# Designing a minibinder for a streptococcal phosphoesterase

The target is a DHH family phosphoesterase from Streptococcus, possibly just one domain of it.

Target sequence: DVALAESYAIVSAQGKIDIVKAWAIFVEQADGSYRVRMRSKEKVINGIAKRHDGGGHPLASGANSASLEENQTIYQELIAVCQGNENF

Starting binder: PRFIFMILVMVFGDSLVVFFTFGKLEFPEDFFDEVKKDEKLKKKALKEANEIFDEFVEEVKEESKDPKDIKKAKKKAKKLKKLFKKALNQ

In silico complex, binder last:
Amino acid sequence: DVALAESYAIVSAQGKIDIVKAWAIFVEQADGSYRVRMRSKEKVINGIAKRHDGGGHPLASGANSASLEENQTIYQELIAVCQGNENF
Amino acid sequence: PRFIFMILVMVFGDSLVVFFTFGKLEFPEDFFDEVKKDEKLKKKALKEANEIFDEFVEEVKEESKDPKDIKKAKKKAKKLKKLFKKALNQ
Repeated sequence: DVALAESYAIVSAQGKIDIVKAWAIFVEQADGSYRVRMRSKEKVINGIAKRHDGGGHPLASGANSASLEENQTIYQELIAVCQGNENF
Repeated sequence: PRFIFMILVMVFGDSLVVFFTFGKLEFPEDFFDEVKKDEKLKKKALKEANEIFDEFVEEVKEESKDPKDIKKAKKKAKKLKKLFKKALNQ
């Protein structure tokens, strides 16, 4: 019975393997700024959004970026959070 | 001419990063080695990536009423789907 329960849990975990952990989409606005949408499967990311003129749900947040340089900062922070190297 | 830039960053596993910009696909050399060898993981990676590319189109629809912007976004999404599939199968 314990073996059956453990087998079920193992199969269930394997069937829920997530390949993409997080993503961000940057859409250029007419004024040259960017609307940013971020999603995460597990790591909390809305601290990134708050630092970049935004906010939202811990796993689904929006931000505003003024430049390509700020876009780089945002996605580097997203990578760092996913690697466990970021305090938000 | 007005141009909608898209930067898509996908973090795979604990340390793998994929950058998509201007339709160019940049991967580390052995990025998909484990995924490429497993048809189940390959199909799952493709499904997840395609959903994200479709979400990009939806974000553009929320930001623009111009049919040309939406058409460009759909064209970019279709190209990204092709590039990602090609990368998984090389």

All structures and outcomes here are computed predictions, and none comes from an experiment.

## The binder's strands

Round 1. What happens if we change the binder's serine 15 to asparagine? This second-strand serine has no steady contact with the target.

Result: The change is expected to hurt, and no reliable binding pose emerges. The contacts do not explain why, so the starting design remains the running best.

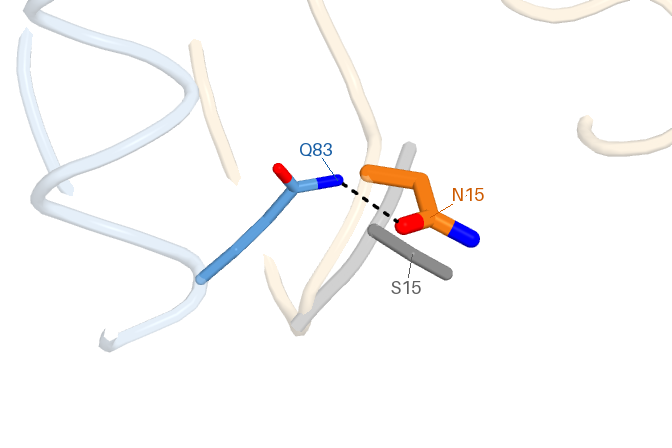
Serine 15 to asparagine near target Gln83, with the old side chain gray, the new one orange and the target blue. These views use one predicted model apiece and draw its polar contacts as dashes; the text counts only contacts that most of the models share.

Round 2. In the binder's first strand, isoleucine 7 rests against target Phe26 and Tyr75. What if we change it to lysine?

Result: Lysine is expected to hurt, leaving the pose uncertain. A charge probably sits poorly on this aromatic patch.

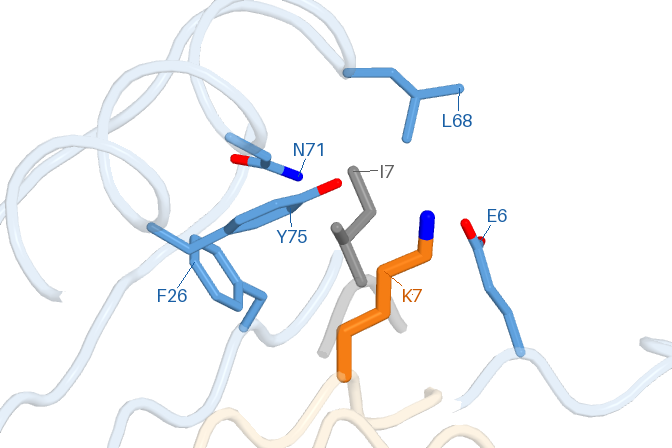
Isoleucine 7 to lysine, with target Phe26, Leu68 and Tyr75.

Round 3. How about glycine 13 to proline? This first-strand glycine only grazes target Ile19 and Lys21.

Result: This too is expected to hurt, with no dependable pose. Proline restricts the backbone, but the contacts offer no clear cause.

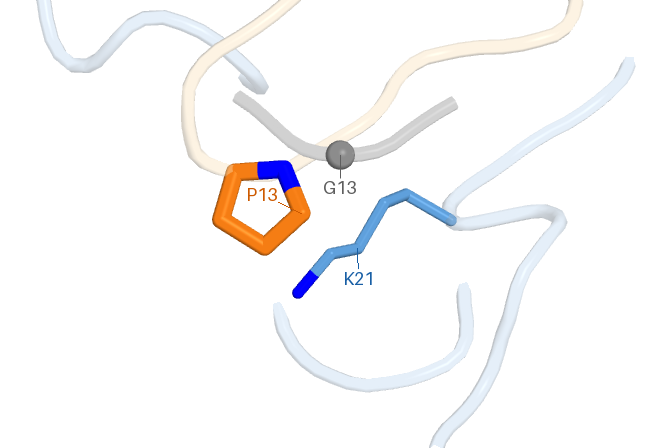
Glycine 13 to proline, overlaid on the earlier pose beside target Lys21.

Round 4. What if glycine 13 to proline and serine 15 to asparagine come together with isoleucine 4 to leucine and methionine 6 to alanine? The binder's loop residue Ile4 brushes target Val27 and Glu28, and its strand residue Met6 brushes target Phe26.

Result: The combination is expected to help and becomes the running best. Pro13 now lies against target Ile19, and Asn15 against target Gln83. Leu4 has no steady contact, and Ala6 still brushes target Phe26. Two changes that hurt alone thus belong to a better design, so context seems to matter, though none of the four can take the credit.

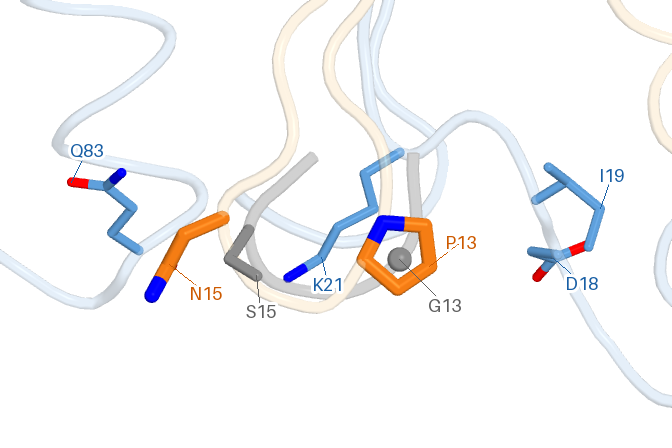
Glycine 13 to proline and serine 15 to asparagine, with target Ile19 and Gln83.

## The second helix and the first strand

Round 5. Glutamate 59, in the binder's second helix, touches target Ile25 and forms a salt bridge with target Arg37. What does changing it to proline do?

Result: Proline is expected to hurt. It meets target Val27 and Arg37 but loses Ile25 and the salt bridge. Lacking a backbone NH, it may disturb the helix, whose Glu55 and Glu63 also lose contacts.

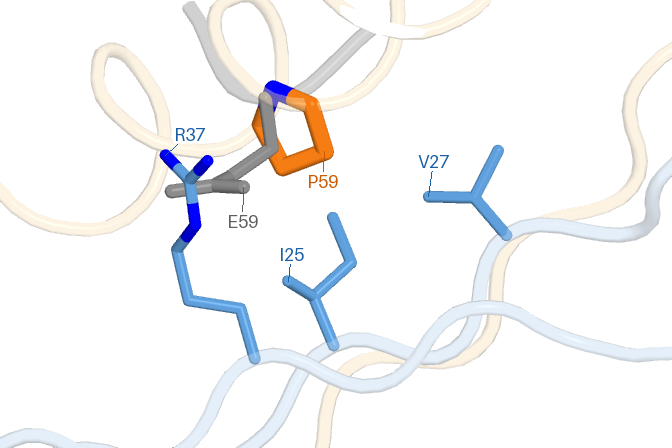
Glutamate 59 to proline in the new pose, with target Ile25, Val27 and Arg37.

Round 6. What follows from leucine 8 to glutamate, methionine 10 to alanine, glutamate 55 to aspartate and glutamate 62 to aspartate? Leu8 skims target residues 23 to 25, and Met10 contacts target Val20. Glu55 touches target Ile25, hydrogen-bonds to target Trp23 and pairs with target Arg39, while Glu62 pairs with target Arg37.

Result: These changes are expected to hurt badly, and no trustworthy pose remains. Lost hydrophobic surface and shorter acids could both contribute.

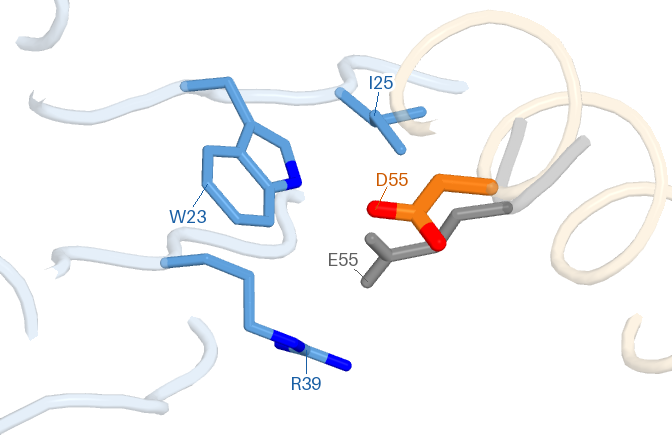
Glutamate 55 to aspartate, overlaid on the earlier pose with target Trp23, Ile25 and Arg39.

Round 7. And methionine 10 to lysine, phenylalanine 12 to asparagine, glutamate 55 to alanine and glutamate 59 to aspartate? Met10 and Phe12 cover target Val20, Phe12 also covers target Ile19, and the glutamates pair with target Arg39 and Arg37.

Result: The set is expected to hurt greatly, with no settled pose. It plausibly weakens both the hydrophobic patch and the charge pairing.

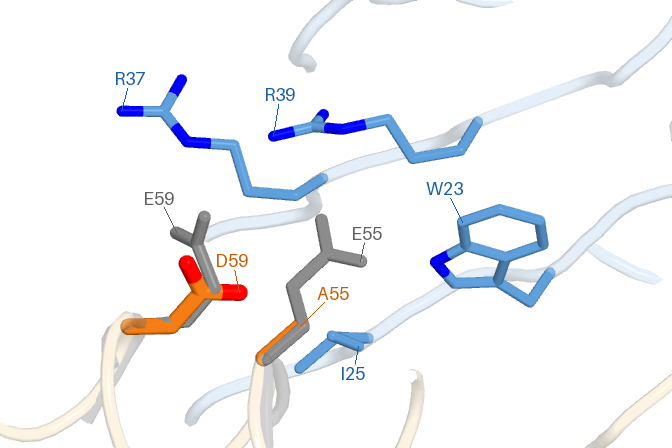
Glutamate 55 to alanine and glutamate 59 to aspartate, overlaid on the earlier pose with target Arg37 and Arg39.

Round 8. The binder's Phe56 leans on target Ile25, and its Glu62 pairs with target Arg37. What if we change phenylalanine 56 to histidine and glutamate 62 to lysine?

Result: The pair is expected to hurt severely, and the pose becomes unclear. Histidine is more polar, and lysine may repel the arginine; either could be responsible.

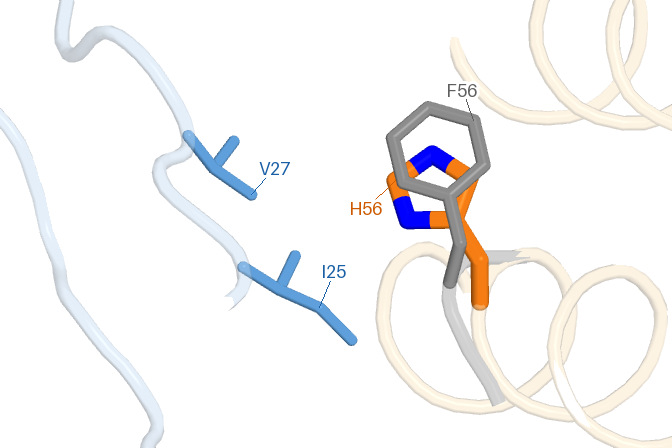
Phenylalanine 56 to histidine, overlaid on the earlier pose with target Ile25 and Val27.

Round 9. What about alanine 6 to tryptophan with lysine 44 to leucine? Ala6 grazes target Phe26, while Lys44, in the second helix, contacts target Ile17 and Ile19.

Result: Together they are expected to hurt. Trp6 still only grazes target Phe26, and Leu44 keeps just target Ile19. Contacts appear along the binder's strands, but its Glu55 loses the hydrogen bond to target Trp23, and both Glu55 and Glu59 leave target Ile25. The helix may be seated less well.

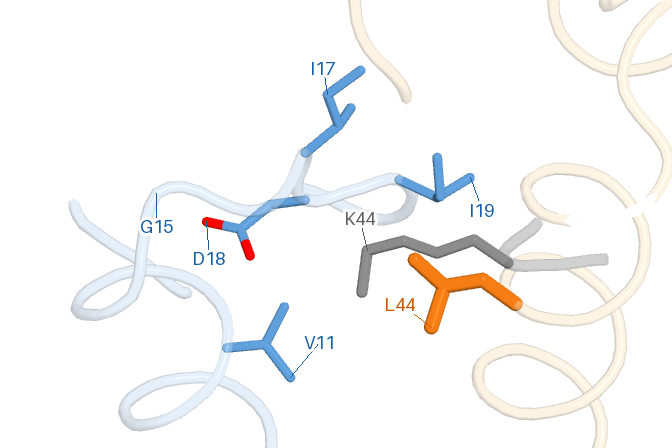
Lysine 44 to leucine, with target Ile17, Asp18 and Ile19.

Round 10. How does the binder fare with isoleucine 7 to arginine, phenylalanine 56 to histidine, glutamate 62 to leucine and glutamate 63 to isoleucine? Ile7 meets target Phe26 through both side chain and backbone, and Phe56 touches target Ile25. The glutamates pair with target Arg37 and Arg35, respectively, and Glu63 also touches target Val27.

Result: This is expected to hurt a great deal, yielding no convincing pose. Hydrophobic positions turn polar and two salt-bridge partners vanish, probably a poor match on both counts.

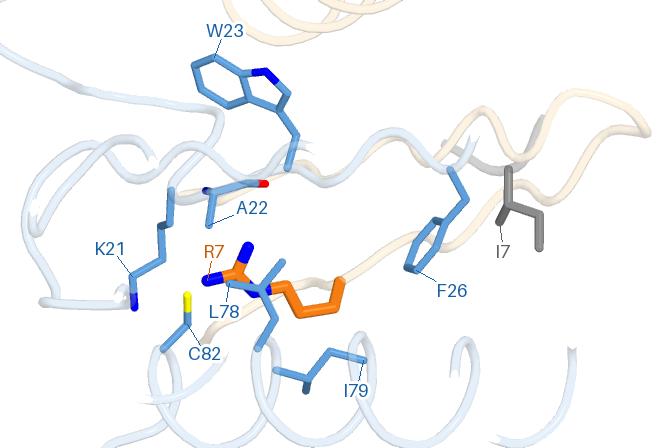
Isoleucine 7 to arginine, overlaid on the earlier pose with target Trp23, Phe26 and Ile79.

## Around the target's 17–28 stretch

Round 11. What if we change leucine 8 to arginine and glutamate 48 to arginine? Leu8 skims target residues 23 to 25. Glu48 sits near the like-charged target Asp18 but hydrogen-bonds to the backbone of target Ile19 and Val20.

Result: The arginines are expected to hurt badly, with no reliable pose. Arginine cannot accept hydrogen bonds as glutamate does, which may outweigh any relief from repulsion. The charge at position 8 could equally be at fault.

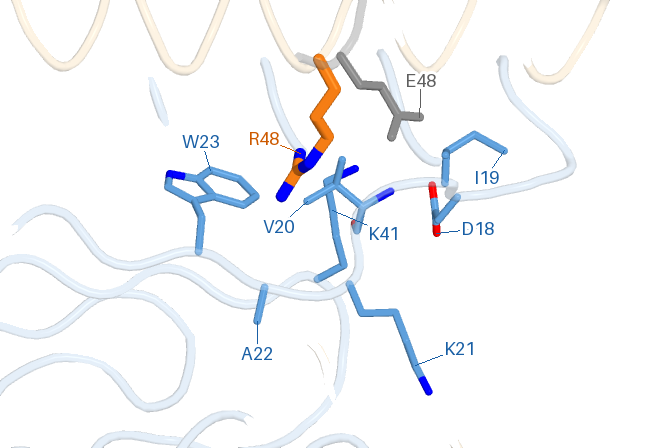
Glutamate 48 to arginine, overlaid on the earlier pose with target Asp18, Ile19 and Val20.

Round 12. What comes of isoleucine 7 to valine with glutamate 63 to arginine? Ile7 pairs with target Phe26, while Glu63 touches target Val27 and forms a salt bridge with target Arg35.

Result: Little difference is expected, and the running best stays. Val7 preserves the packing and backbone hydrogen bond. Arg63 still touches target Arg35, despite like charges there and at Arg37, suggesting that this salt bridge is dispensable.

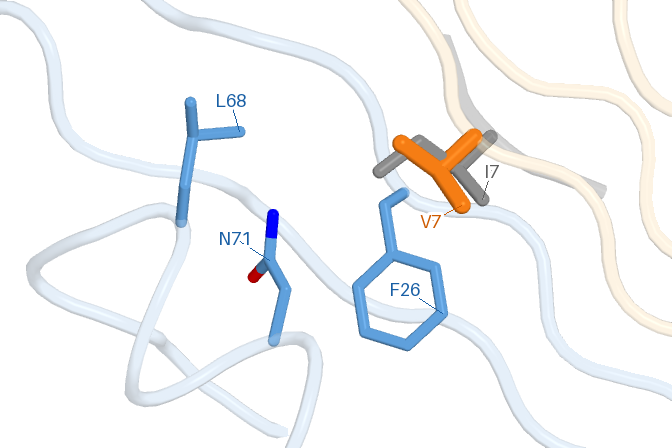
Isoleucine 7 to valine, with target Phe26, Leu68 and Asn71.

Round 13. The binder's Pro13 touches target Ile19, and its helical Ile52 touches target Val20 and Trp23. What happens with proline 13 to glycine and isoleucine 52 to alanine?

Result: The changes are expected to hurt greatly, and no firm pose is found. Both remove hydrophobic surface, perhaps leaving gaps.

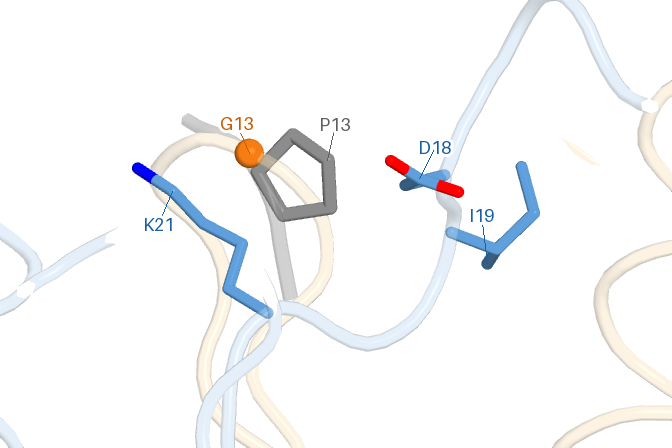
Proline 13 to glycine, overlaid on the earlier pose with target Asp18, Ile19 and Lys21.

Round 14. What about leucine 8 to isoleucine alone? The leucine makes only glancing contact with target Trp23, Ala24 and Ile25.

Result: Isoleucine is expected to help and joins the running best. It settles against target Ile25, while the binder's Phe19 gains target Tyr75. Side chains branched next to the backbone favor strands, which may steady this one.

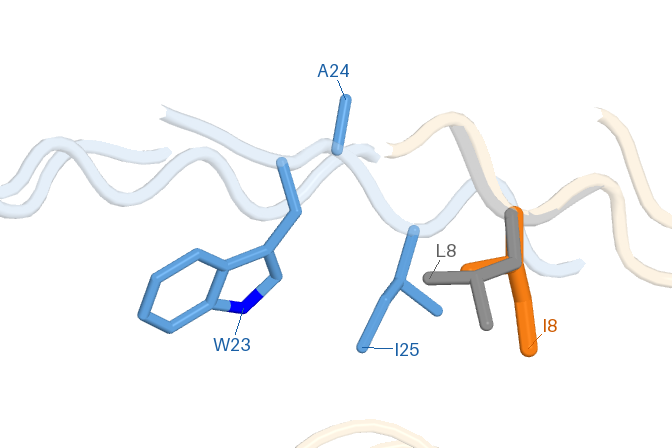
Leucine 8 to isoleucine, with target Trp23, Ala24 and Ile25.

Round 15. What do phenylalanine 3 to tyrosine and glutamate 59 to glutamine do? The binder's loop residue Phe3 contacts target Val27 and Glu28; its Glu59 touches target Ile25 and pairs with target Arg37.

Result: This pair is expected to help, giving a new running best. Tyr3 only brushes target Glu28. Gln59 gives up the salt bridge but contacts target Ile25, Val27 and Arg37 and hydrogen-bonds to the backbone of target Arg35. A neutral amide may suit this partly hydrophobic spot, although the two changes are not tested separately.

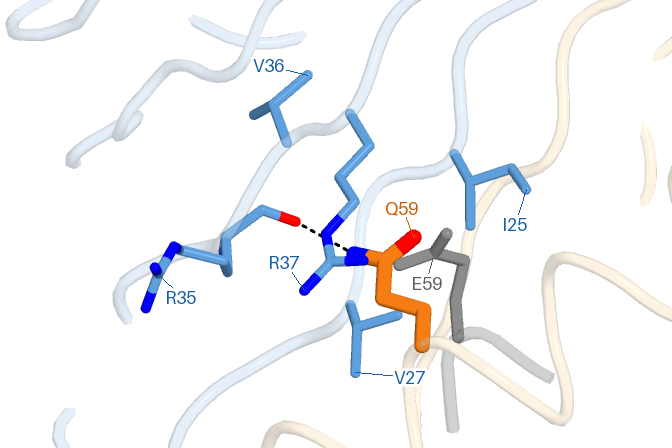
Glutamate 59 to glutamine, with target Ile25, Val27, Arg35 and Arg37.

Round 16. What follows from arginine 2 to glutamine, isoleucine 7 to asparagine, valine 9 to glutamine and glutamate 34 to proline? Arg2 has no steady contact. Ile7 and Val9 make backbone hydrogen bonds to target Phe26 and Ala24 and rest on target Phe26 and Tyr75. Glu34, in the first helix, touches target Ala5.

Result: The set is expected to hurt severely, leaving the pose unresolved. Polar groups on the strand's hydrophobic face and a proline in a helix are both plausible causes.

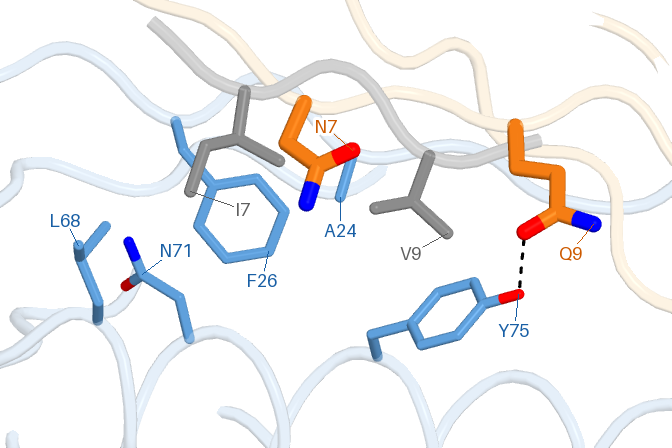
Isoleucine 7 to asparagine and valine 9 to glutamine, with target Ala24, Phe26 and Tyr75.

## The whole interface

The best design comes from round 15 and carries the changes of rounds 4, 14 and 15. It is predicted to be far better than the start, with a confidently modelled interface.

Final binder: PRYLFAIIVMVFPDNLVVFFTFGKLEFPEDFFDEVKKDEKLKKKALKEANEIFDEFVEQVKEESKDPKDIKKAKKKAKKLKKLFKKALNQ

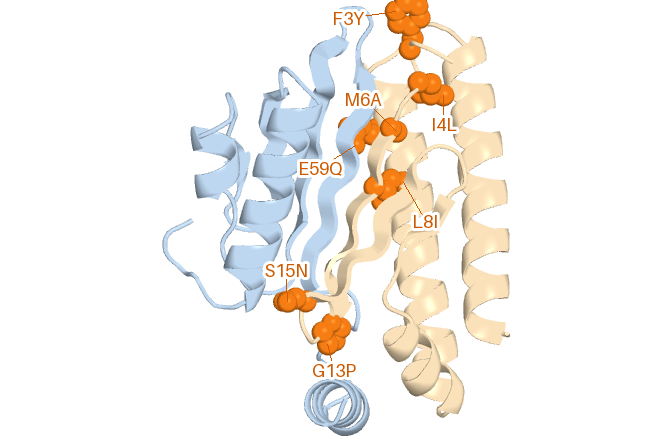
The final complex, with the target pale blue, the binder pale orange and the changed side chains as orange spheres.

The predictions favor a binder strand whose residues 5, 7, 9 and 11 pair with the backbone of target residues 21 to 28. They favor branched hydrophobic side chains at binder positions 7 to 9, against target Phe26, Ile25 and Tyr75. The binder's Phe12, Pro13, Ile52 and Phe56 cover target Ile19, Val20, Trp23, Ile25 and Val27.

On the second helix, the favored design has Glu48 at the target's backbone, Glu55 and Glu62 facing target Arg39 and Arg37, and glutamine at 59; position 63 appears more tolerant. The predictions argue against lysine at 7 and proline at 59. Less certainly, since these changes come in groups, they also disfavor making the hydrophobic contacts polar, trimming Ile52, and replacing the glutamates at 48, 55 and 62.